Designing an antibody against a Thioalkalivibrio helix-hairpin-helix protein

The surface this antibody covers is mostly helical, with patches of leucine and valine set among many glutamates and bordered by loops. It belongs to a helix-hairpin-helix DNA-binding motif class 1 domain-containing protein from Thioalkalivibrio.

Target sequence: MALGLSLGSPVTAGEQVPVNVNSAPLEELVTLSNVGEVTARAILEHREEHGDFESVQALTEVSGIGERTVEMNLDRIELE

Starting antibody Fv: VH: EVTLKESGPALVKPTQTLTLTCTFSGFSLATGGGGGGWIRQPPGKALEWLANIDRNDRKAYNPSLKNRLTISKDTSKNQVVLTMTNMDPVDTATYYCARTRLETFDVWGQGTMVTVSS VL: DIQMTQSPSSLSASVGDRVTITCLASEDILNFLAWYQQKPGKAPKLLIYAADDLQSGVPSRFSGSGSGTDYTLTISSLQPEDFATYYCQQYFREPWTFGGGTKVEIK

Modelled complex:
């Protein structure tokens, strides 16, 4: 797959930049819908305490993230 | 209790490469869920962030140092290592390592003074 | 880069005084702000993270407040052991940046 080559391509307008929830810094995490300071910190806490998210649905284990928040961000969330 | 200790040379000549090692005790870099970073402080001056490496080996550097920095993590030795090339007298400072948890520096080493002079 | 402007650069106060230190960010940092205390000859110590959360073991006379670009550290009743330089630091966007420090002196 040419995913590494795709990183050199311009990102399409419309805020469709992917966010890797297992490695993204705070400034990227807060770009997810319904994810502010408290929820972004909770994502970091989960990564530090439990390791990588193994599925997109595992994000619901984070305080402040429900199925609606996952659904709103489905097209942006990556696990790598 | 978590402790960090910096080690490295106290005196470096201009143009040489500085290598500093931070050894963690009471916290495992392999399994503990956090990372390590480096901060320096010239005598009588403010703190300056240099670099950080997180639990997933994501590295971040202060761009003002023009790619002079390399940070790495050796989990088998429980160490974080900073390399800084082309040292200059203006780089004379106390160098601190610190544990990064939730992107803040919650435990600091005692610091090591590095003097850069002929 | 996000610049952190700390004020005042120094202050003198008496034991028992209420002390307020201000930190201004050049852009919104979404409460990703920490405060550190550094005593002479010692490493910094984390006091407050997330703008207003007190680190474990820090006396309750220390508190943080603010949002957006304006943040404040308050010491409600200054004690002799509070002589130190205080630094704010934003950790919202890399490079993580510190304020210039506020030196608190007694008297």
């Amino acid at each position: 797959m040419a995913l590494g080559l795709s990183l050199g391509s311009p990102v399409t307008a419309g805020e469709q930049v992917p966010v890797n929830v297992n490695s993204a810094p705070l400034e990227e995490l807060v770009t997810l819908s319904n994810v502010g300071e408290v929820t972004a910190r909770a994502i970091l806490e989960h990564r530090e305490e439990h390791g990588d998210f193994e599925s997109v649905q595992a994000l619901t284990e984070v305080s402040g993230i429900g199925e609606r928040t996952v659904e709103m961000n489905l097209d942006r969330i990556e696990l790598e | 209790e978590v402790t960090l200790k910096e080690s490295g040379p106290a005196l470096v000549k201009p143009t040489q490469t500085l290598t500093l090692t931070c050894t963690f005790s009471g916290f495992s870099l392999a399994t503990g869920g956090g990372g390590g970073g480096w901060i320096r402080q010239p005598p009588g001056k403010a703190l300056e962030w240099l670099a950080n490496i997180d639990r997933n080996d994501r590295k971040a550097y202060n761009p003002s140092l023009k790619n002079r920095l390399t940070i790495s993590k050796d989990t088998s030795k429980n160490q974080v290592v900073l390399t800084m090339t082309n040292m200059d007298p203006v780089d004379t400072a106390t160098y601190y390592c610190a544990r990064t948890r939730l992107e803040t520096f919650d435990v600091w080493g005692q610091g090591t003074m590095v003097t850069v002079s002929s | 880069d996000i610049q952190m402007t700390q004020s005042p650069s120094s202050l003198s106060a008496s034991v028992g005084d209420r002390v307020t230190i201000t930190c201004l960010a050049s852009e919104d940092i979404l409460n990703f702000l920490a405060w550190y205390q550094q005593k002479p000859g010692k490493a910094p110590k984390l006091l407050i993270y997330a703008a207003d959360d007190l680190q474990s073991g820090v006396p309750s006379r220390f508190s943080g407040s603010g949002s957006g670009t304006d943040y404040t550290l308050t010491i409600s009743s200054l004690q002799p052991e509070d002589f130190a330089t205080y630094y704010c630091q934003q950790y919202f966007r890399e490079p993580w940046t510190f304020g210039g420090g506020t030196k608190v002196e007694i008297k």

Every structure and binding outcome here comes from computation, not experiment. Antibody residues are marked VH or VL and numbered sequentially along each chain. Each round mutates the parent sequence, meaning the best design so far.

Q: Is VH Arg101Asn/VL Phe92Arg predicted to bind less well than the parent sequence?

A: Yes, far less well. In the parent, VH Arg101 forms a salt bridge with target Glu48, and VL Phe92 rests against target Glu27 and Val30. The variant cannot be placed reliably, and losing either the charge or the aromatic ring could be responsible.

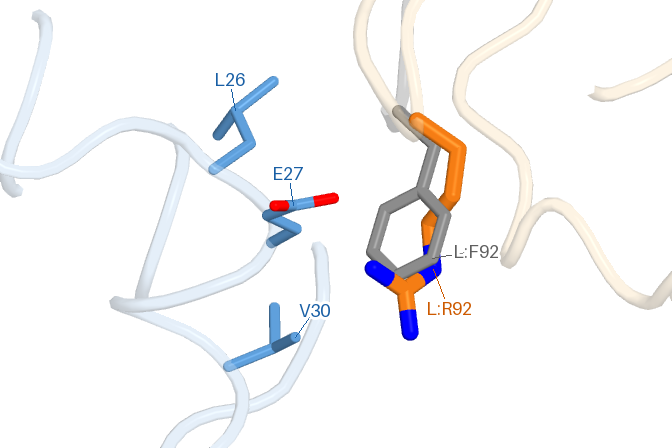
VL Phe92Arg is overlaid on the parent's pose, with the old side chain gray, the new one orange, and target Leu26, Glu27 and Val30 blue. Throughout, dashed lines are the polar contacts of just the one model drawn; the description keeps to bonds found in a majority of the models.

Q: Is VH Leu102Arg/VL Tyr49Gln an upgrade for binding?

A: No, it is a predicted downgrade. Arginine at VH 102 keeps the backbone hydrogen bond to target Glu48 and adds a salt bridge to Glu45, but leaves Leu44. VL 49, in the framework, loses a faint contact with target Arg41. The new charge pair may not repay the lost hydrophobic packing.

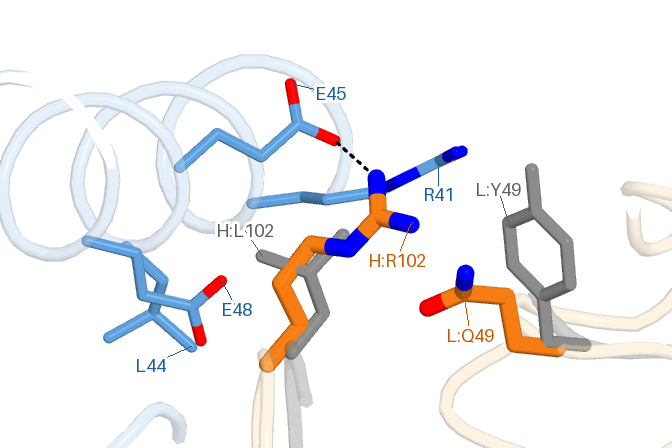
VH Leu102Arg/VL Tyr49Gln appears with target Arg41, Leu44, Glu45 and Glu48.

Q: If we introduce VH Arg101Tyr/VH Leu102Gln, does binding go down?

A: Yes, predicted binding drops sharply. No dependable pose emerges. The mutations remove the charge that pairs with target Glu48 and the nonpolar side chain against target Leu44, and either might matter.

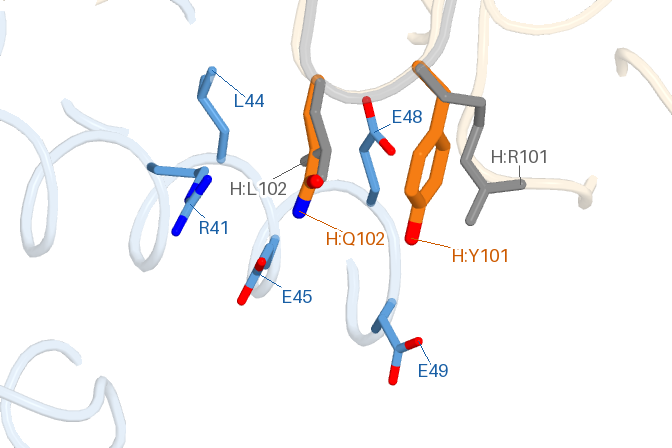
VH Arg101Tyr/VH Leu102Gln is overlaid on the parent's pose near target Leu44, Glu45 and Glu48.

Q: Is VH Asn56Asp/VL Leu30Asn better, worse or the same for binding?

A: Far worse in the prediction, with its placement uncertain. The parent's VH Asn56 hydrogen-bonds to the backbone of target Asn22, while VL Leu30 meets target Val30. Aspartate adds negative charge near an acidic surface, and asparagine is probably a poor partner for valine.

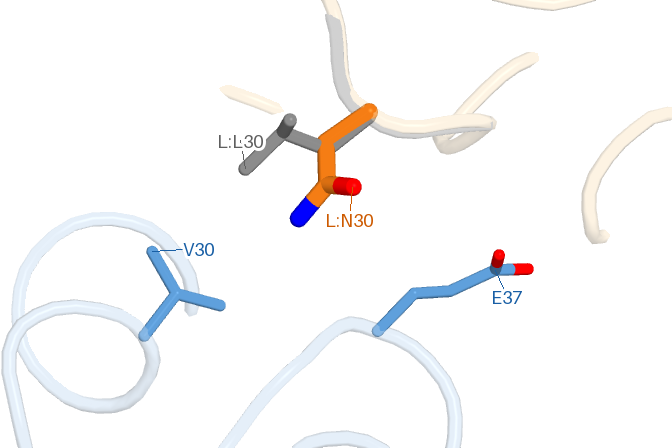
VL Leu30Asn is overlaid on the parent's pose beside target Val30 and Glu37.

Q: Is VH Gly33Phe/VL Arg93Asn expected to bind less well than the parent sequence?

A: Yes, much less well, and its pose is unresolved. VH Gly33 only grazes target Glu48, but there may be no room for a ring. Asparagine also cannot keep the salt bridge from VL Arg93 to target Glu27.

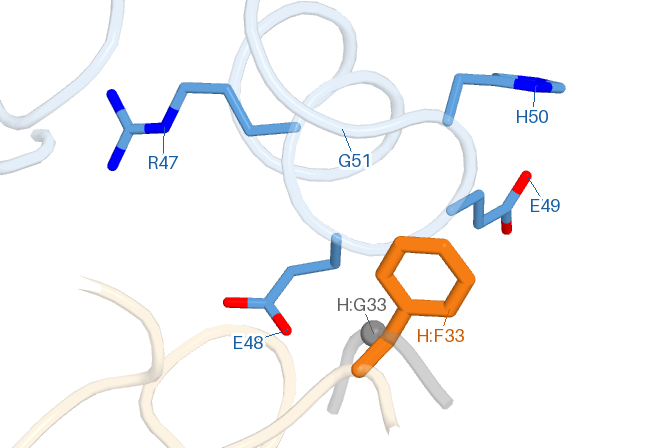
VH Gly33Phe appears with target Arg47 through Gly51.

Q: Is VH Asn56Asp/VH Glu103Leu an upgrade over the parent sequence?

A: No, it is a sideways move in predicted binding. Leucine at VH 103 contacts target Leu26 and Leu44, as glutamate does. VH Asp56 gives up the bond to target Asn22 and sits near the like-charged Asp52. VH Arg55 trades its salt bridge with that aspartate for hydrogen bonds to the backbone of target Glu48 and Glu49, so gains and losses may cancel.

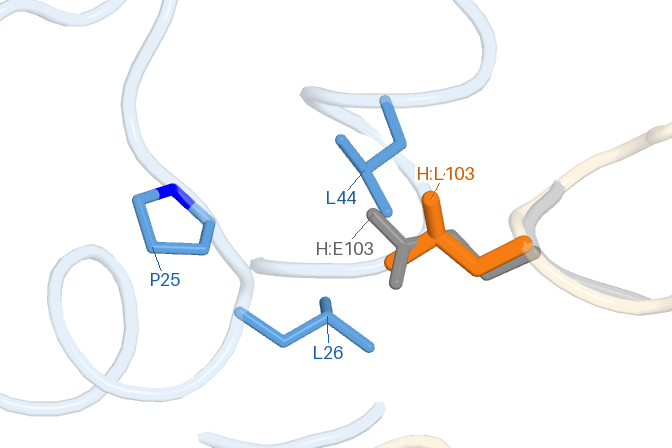
VH Glu103Leu appears with target Pro25, Leu26 and Leu44.

Q: If we introduce VH Arg101Lys/VL Phe92Tyr, does binding go down?

A: Yes, it is predicted to drop. Lysine retains the charge that faces target Glu48, and tyrosine retains the ring that meets target Glu27 and Val30. With no trustworthy pose, the contacts cannot explain the cost of these conservative changes.

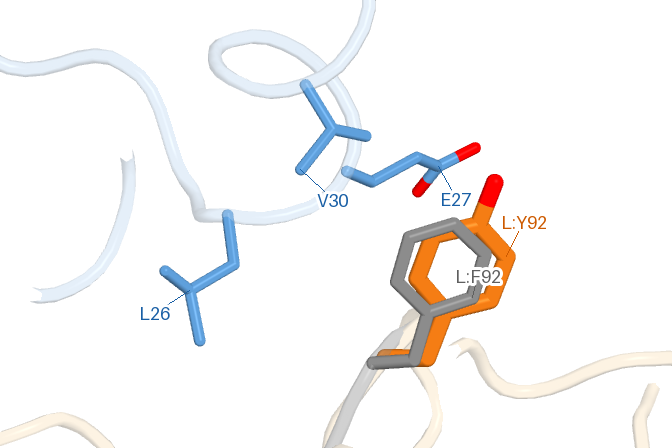
VL Phe92Tyr appears with target Leu26, Glu27 and Val30.

Q: Does VH Leu102His/VL Phe32Tyr bind better, worse or the same?

A: Far worse, as modelled, with no settled placement. In the parent, VH Leu102 covers target Leu44, and VL Phe32 lies against target Leu26, Val30 and Glu37. Both replacements add polarity, which may suit these partly hydrophobic patches poorly.

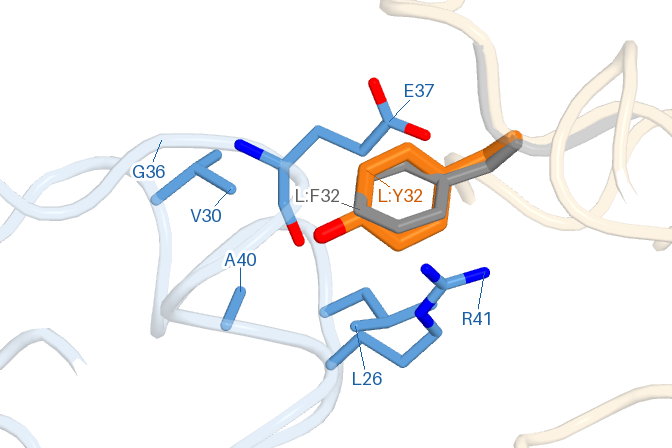
VL Phe32Tyr is overlaid on the parent's pose near target Leu26, Val30 and Glu37.

Q: Is VH Gly33Tyr/VH Arg58Val predicted to bind less well than the parent sequence?

A: Yes, far less well, and its position is unclear. Tyrosine could crowd the space near target Glu48, while valine may be too short to reach target Pro25 as VH Arg58 does.

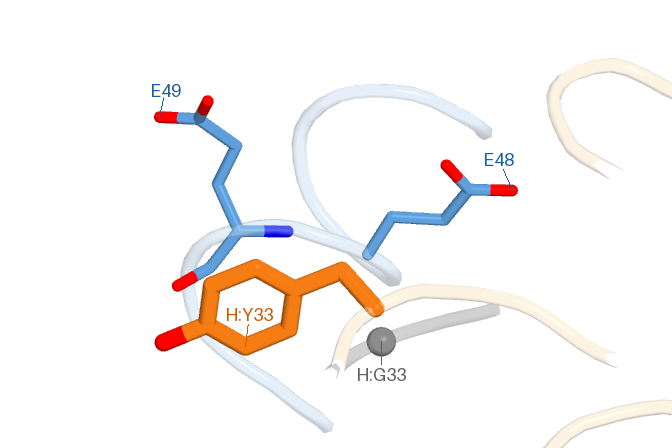
VH Gly33Tyr is overlaid on the parent's pose beside target Glu48 and Glu49.

Q: Is VH Gly33Gln/VH Arg58Leu an upgrade for binding?

A: No, it is a large predicted downgrade, without a reliable pose. The same sites, near target Glu48 and Pro25, are altered. Every replacement of VH Gly33 so far fares badly, suggesting a need for smallness or flexibility, though each comes with another mutation.

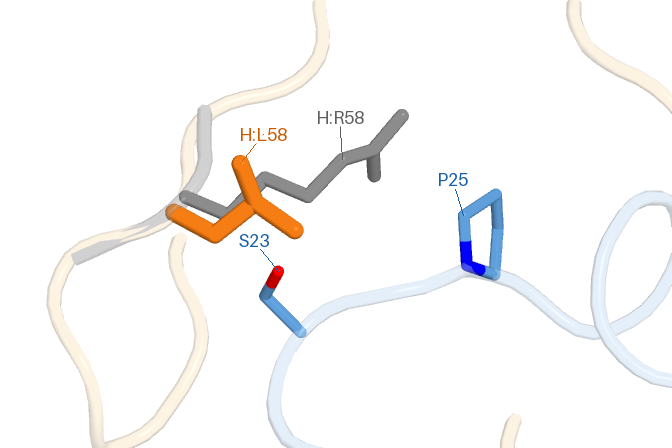
VH Arg58Leu is overlaid on the parent's pose near target Ser23 and Pro25.

Q: If we introduce VH Asp54Tyr/VL Arg93Lys, does binding go down?

A: No, predicted binding rises greatly, and this becomes the parent sequence. Neither residue at VH 54 contacts the target steadily, and VL Lys93 stays against target Glu27 without the salt bridge. VH Arg55 shifts from target Asp52 to the backbone of Glu48 and Glu49, VH Asn56 settles against target Asp52, and VH Arg58 moves from target Pro25 to Ser23. Removing a negative charge near an acidic target may help, but neither mutation is tested alone.

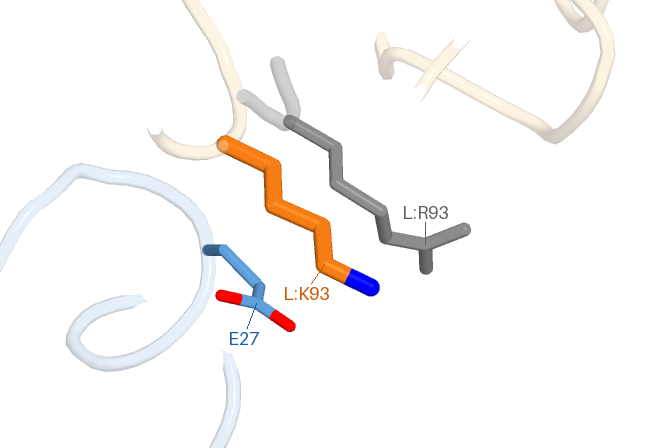
VL Arg93Lys appears with target Glu27.

Q: Is VH Arg58Gln/VL Leu30Ile better, worse or the same for binding?

A: Far worse by prediction, and its pose is in doubt. VH Arg58 hydrogen-bonds to the backbone of target Ser23, despite the positive target Arg47 nearby. Glutamine may miss that bond, or isoleucine's branching may fit target Val30 less well than VL Leu30 does.

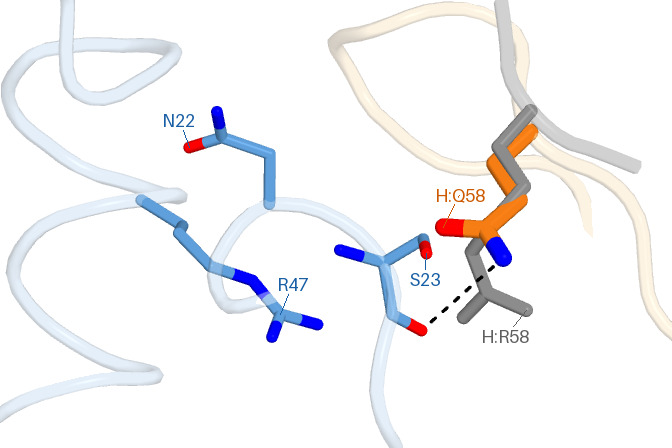
VH Arg58Gln appears with target Asn22, Ser23 and Arg47.

Q: Is VH Arg55Tyr/VH Thr100Val expected to bind less well than the parent sequence?

A: No, it is predicted to bind better, and both mutations carry forward. VH Tyr55 keeps the contact with target Gly51, exchanging the backbone bonds to Glu48 and Glu49 for packing against Arg47 and a hydrogen bond to Asp52. VH Val100 loses threonine's marginal contact with target Glu48, so any benefit from it is probably indirect.

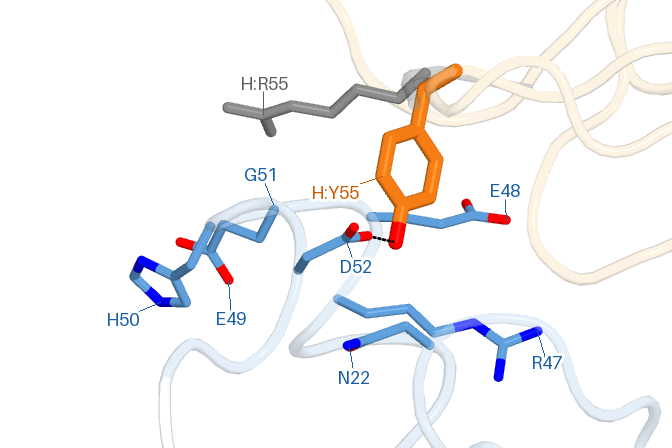
VH Arg55Tyr appears with target Arg47 through Asp52.

Q: Is VH Tyr55Arg/VL Trp96Tyr an upgrade over the parent sequence?

A: Yes, it is a predicted upgrade and becomes the parent. The restored VH Arg55 bonds to the backbone of target Glu48 again, while VL 96 only brushes target Pro25 with either ring. VH Asn56 regains its packing against target Asp52, and VL Lys93 forms a salt bridge with target Glu27. The smaller ring may let the interface settle, and tyrosine at VH 55 is evidently dispensable.

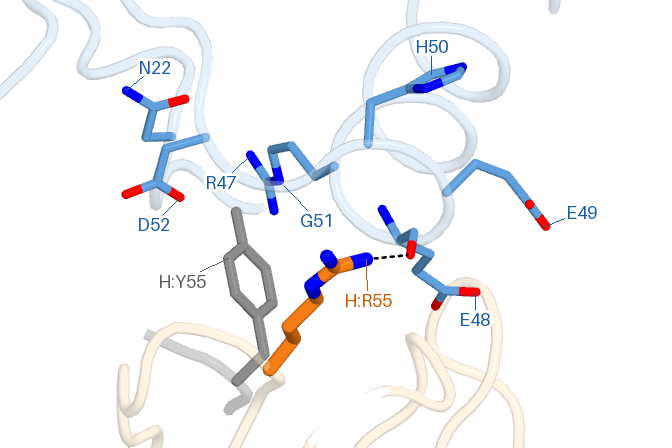
VH Tyr55Arg appears with target Arg47 through Asp52.

Q: If we introduce VH Leu102Val/VL Leu30Tyr, does binding go down?

A: Yes, computed binding drops. VH Val102 keeps its backbone hydrogen bond and meets target Arg41 and Leu44, but no longer packs against Glu45 and Glu48. VL Tyr30 leaves target Val30 and merely skims Glu37. Leucine's shape may fit better at either site.

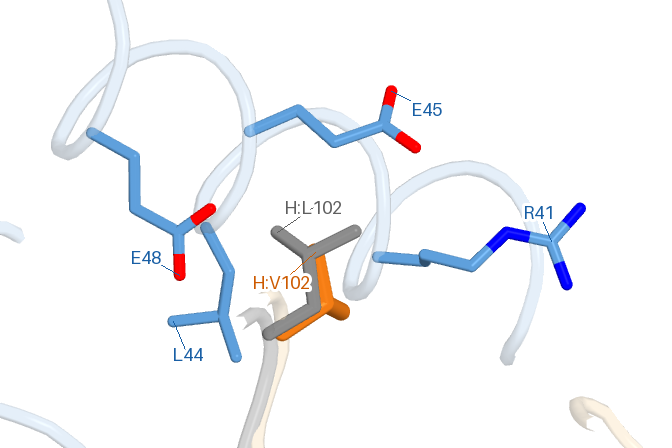
VH Leu102Val appears with target Arg41, Leu44, Glu45 and Glu48.

Q: Does VL Asn31Tyr/VL Phe32Val bind better, worse or the same?

A: Far worse, as modelled, with no credible placement. The parent's VL Asn31 hydrogen-bonds to target Glu37, and VL Phe32 spans target Leu26 and Glu37. Tyrosine may be too bulky for the first role, and valine too small for the second.

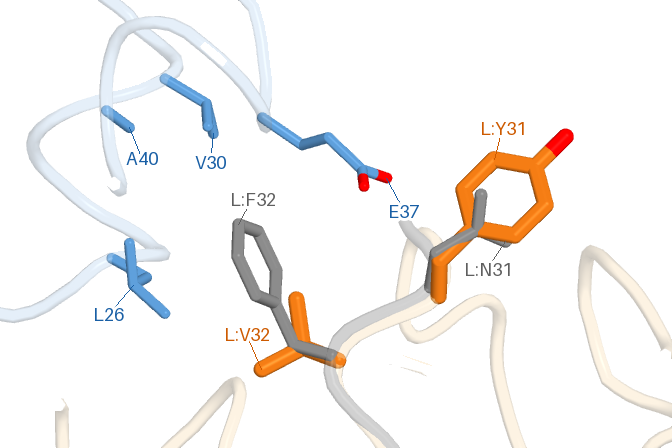
VL Asn31Tyr/VL Phe32Val appears with target Leu26, Val30 and Glu37.

Q: Is VH Arg55Leu/VH Leu102His predicted to bind less well than the parent sequence?

A: Yes, far less well. VH Leu55 touches target Glu48, but its side chain cannot bond to that backbone, and the Gly51 contact disappears. VH His102 adds a hydrogen bond to target Glu48 yet loses Leu44, as arginine does there. The salt bridge from VL Lys93 to target Glu27 also goes, so several losses may add up.

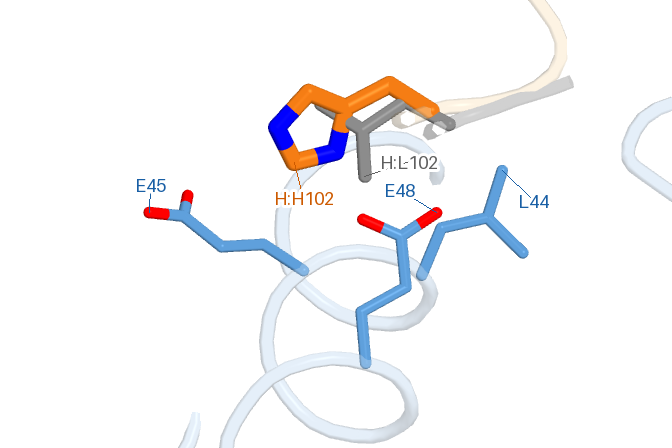
VH Leu102His appears with target Leu44, Glu45 and Glu48.

Q: Is VH Asn56Arg/VL Asp53Glu an upgrade for binding?

A: No, it is a predicted downgrade. VH Arg56 and VH Arg55 both form salt bridges with target Asp52, but the backbone bonds to target Asn22 and Glu48 vanish. The longer VL Glu53 loses the salt bridge to target Arg41. Geometry seems to matter alongside charge.

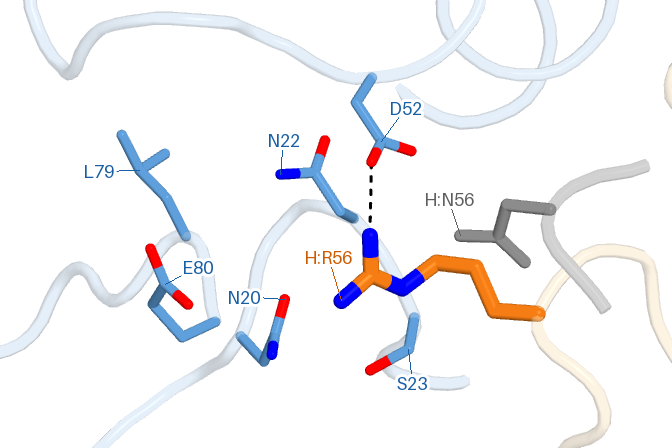
VH Asn56Arg appears with target Asn22, Ser23 and Asp52.

The best design carries VH Asp54Tyr/VH Thr100Val/VL Arg93Lys/VL Trp96Tyr. It has a confidently modelled interface and is predicted to bind far better than the start.

Final sequence: VH: EVTLKESGPALVKPTQTLTLTCTFSGFSLATGGGGGGWIRQPPGKALEWLANIYRNDRKAYNPSLKNRLTISKDTSKNQVVLTMTNMDPVDTATYYCARVRLETFDVWGQGTMVTVSS VL: DIQMTQSPSSLSASVGDRVTITCLASEDILNFLAWYQQKPGKAPKLLIYAADDLQSGVPSRFSGSGSGTDYTLTISSLQPEDFATYYCQQYFKEPYTFGGGTKVEIK

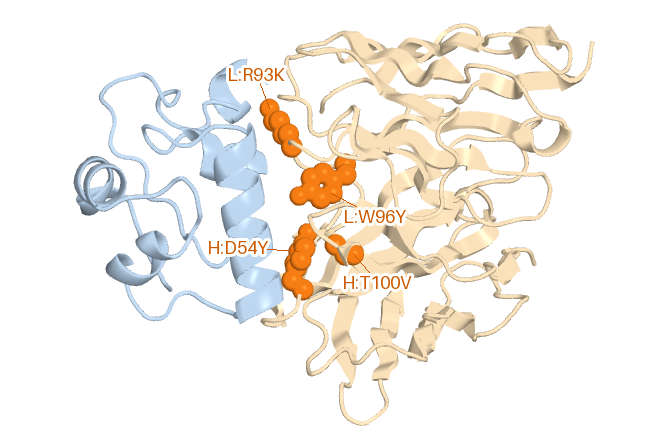
The final complex shows the target in pale blue and the antibody in pale orange, with side chains that differ from the start as orange spheres.

The predictions favor nonpolar side chains over the target's hydrophobic patches: VH Leu102 against target Leu44, and VL Leu30, Phe32, Tyr91 and Phe92 across target Leu26 and Val30. Around these they favor well-placed polar partners, with VL Asn31 at target Glu37, VL Asp53 at target Arg41, and VL Lys93 at target Glu27. VH Arg55, Asn56 and Arg58 supply hydrogen bonds to the target backbone.

Each predicted gain includes a change at a position with little direct contact, namely VH 54, VH 100 or VL 96. Because mutations come in pairs, lessons about single positions remain inferences. With that caution, the predictions argue against enlarging VH Gly33, reshaping the hydrophobic contacts or making them polar, and trading packing or backbone bonds for extra salt bridges. They also favor keeping VH Arg101, although it is not among the final design's main contacts.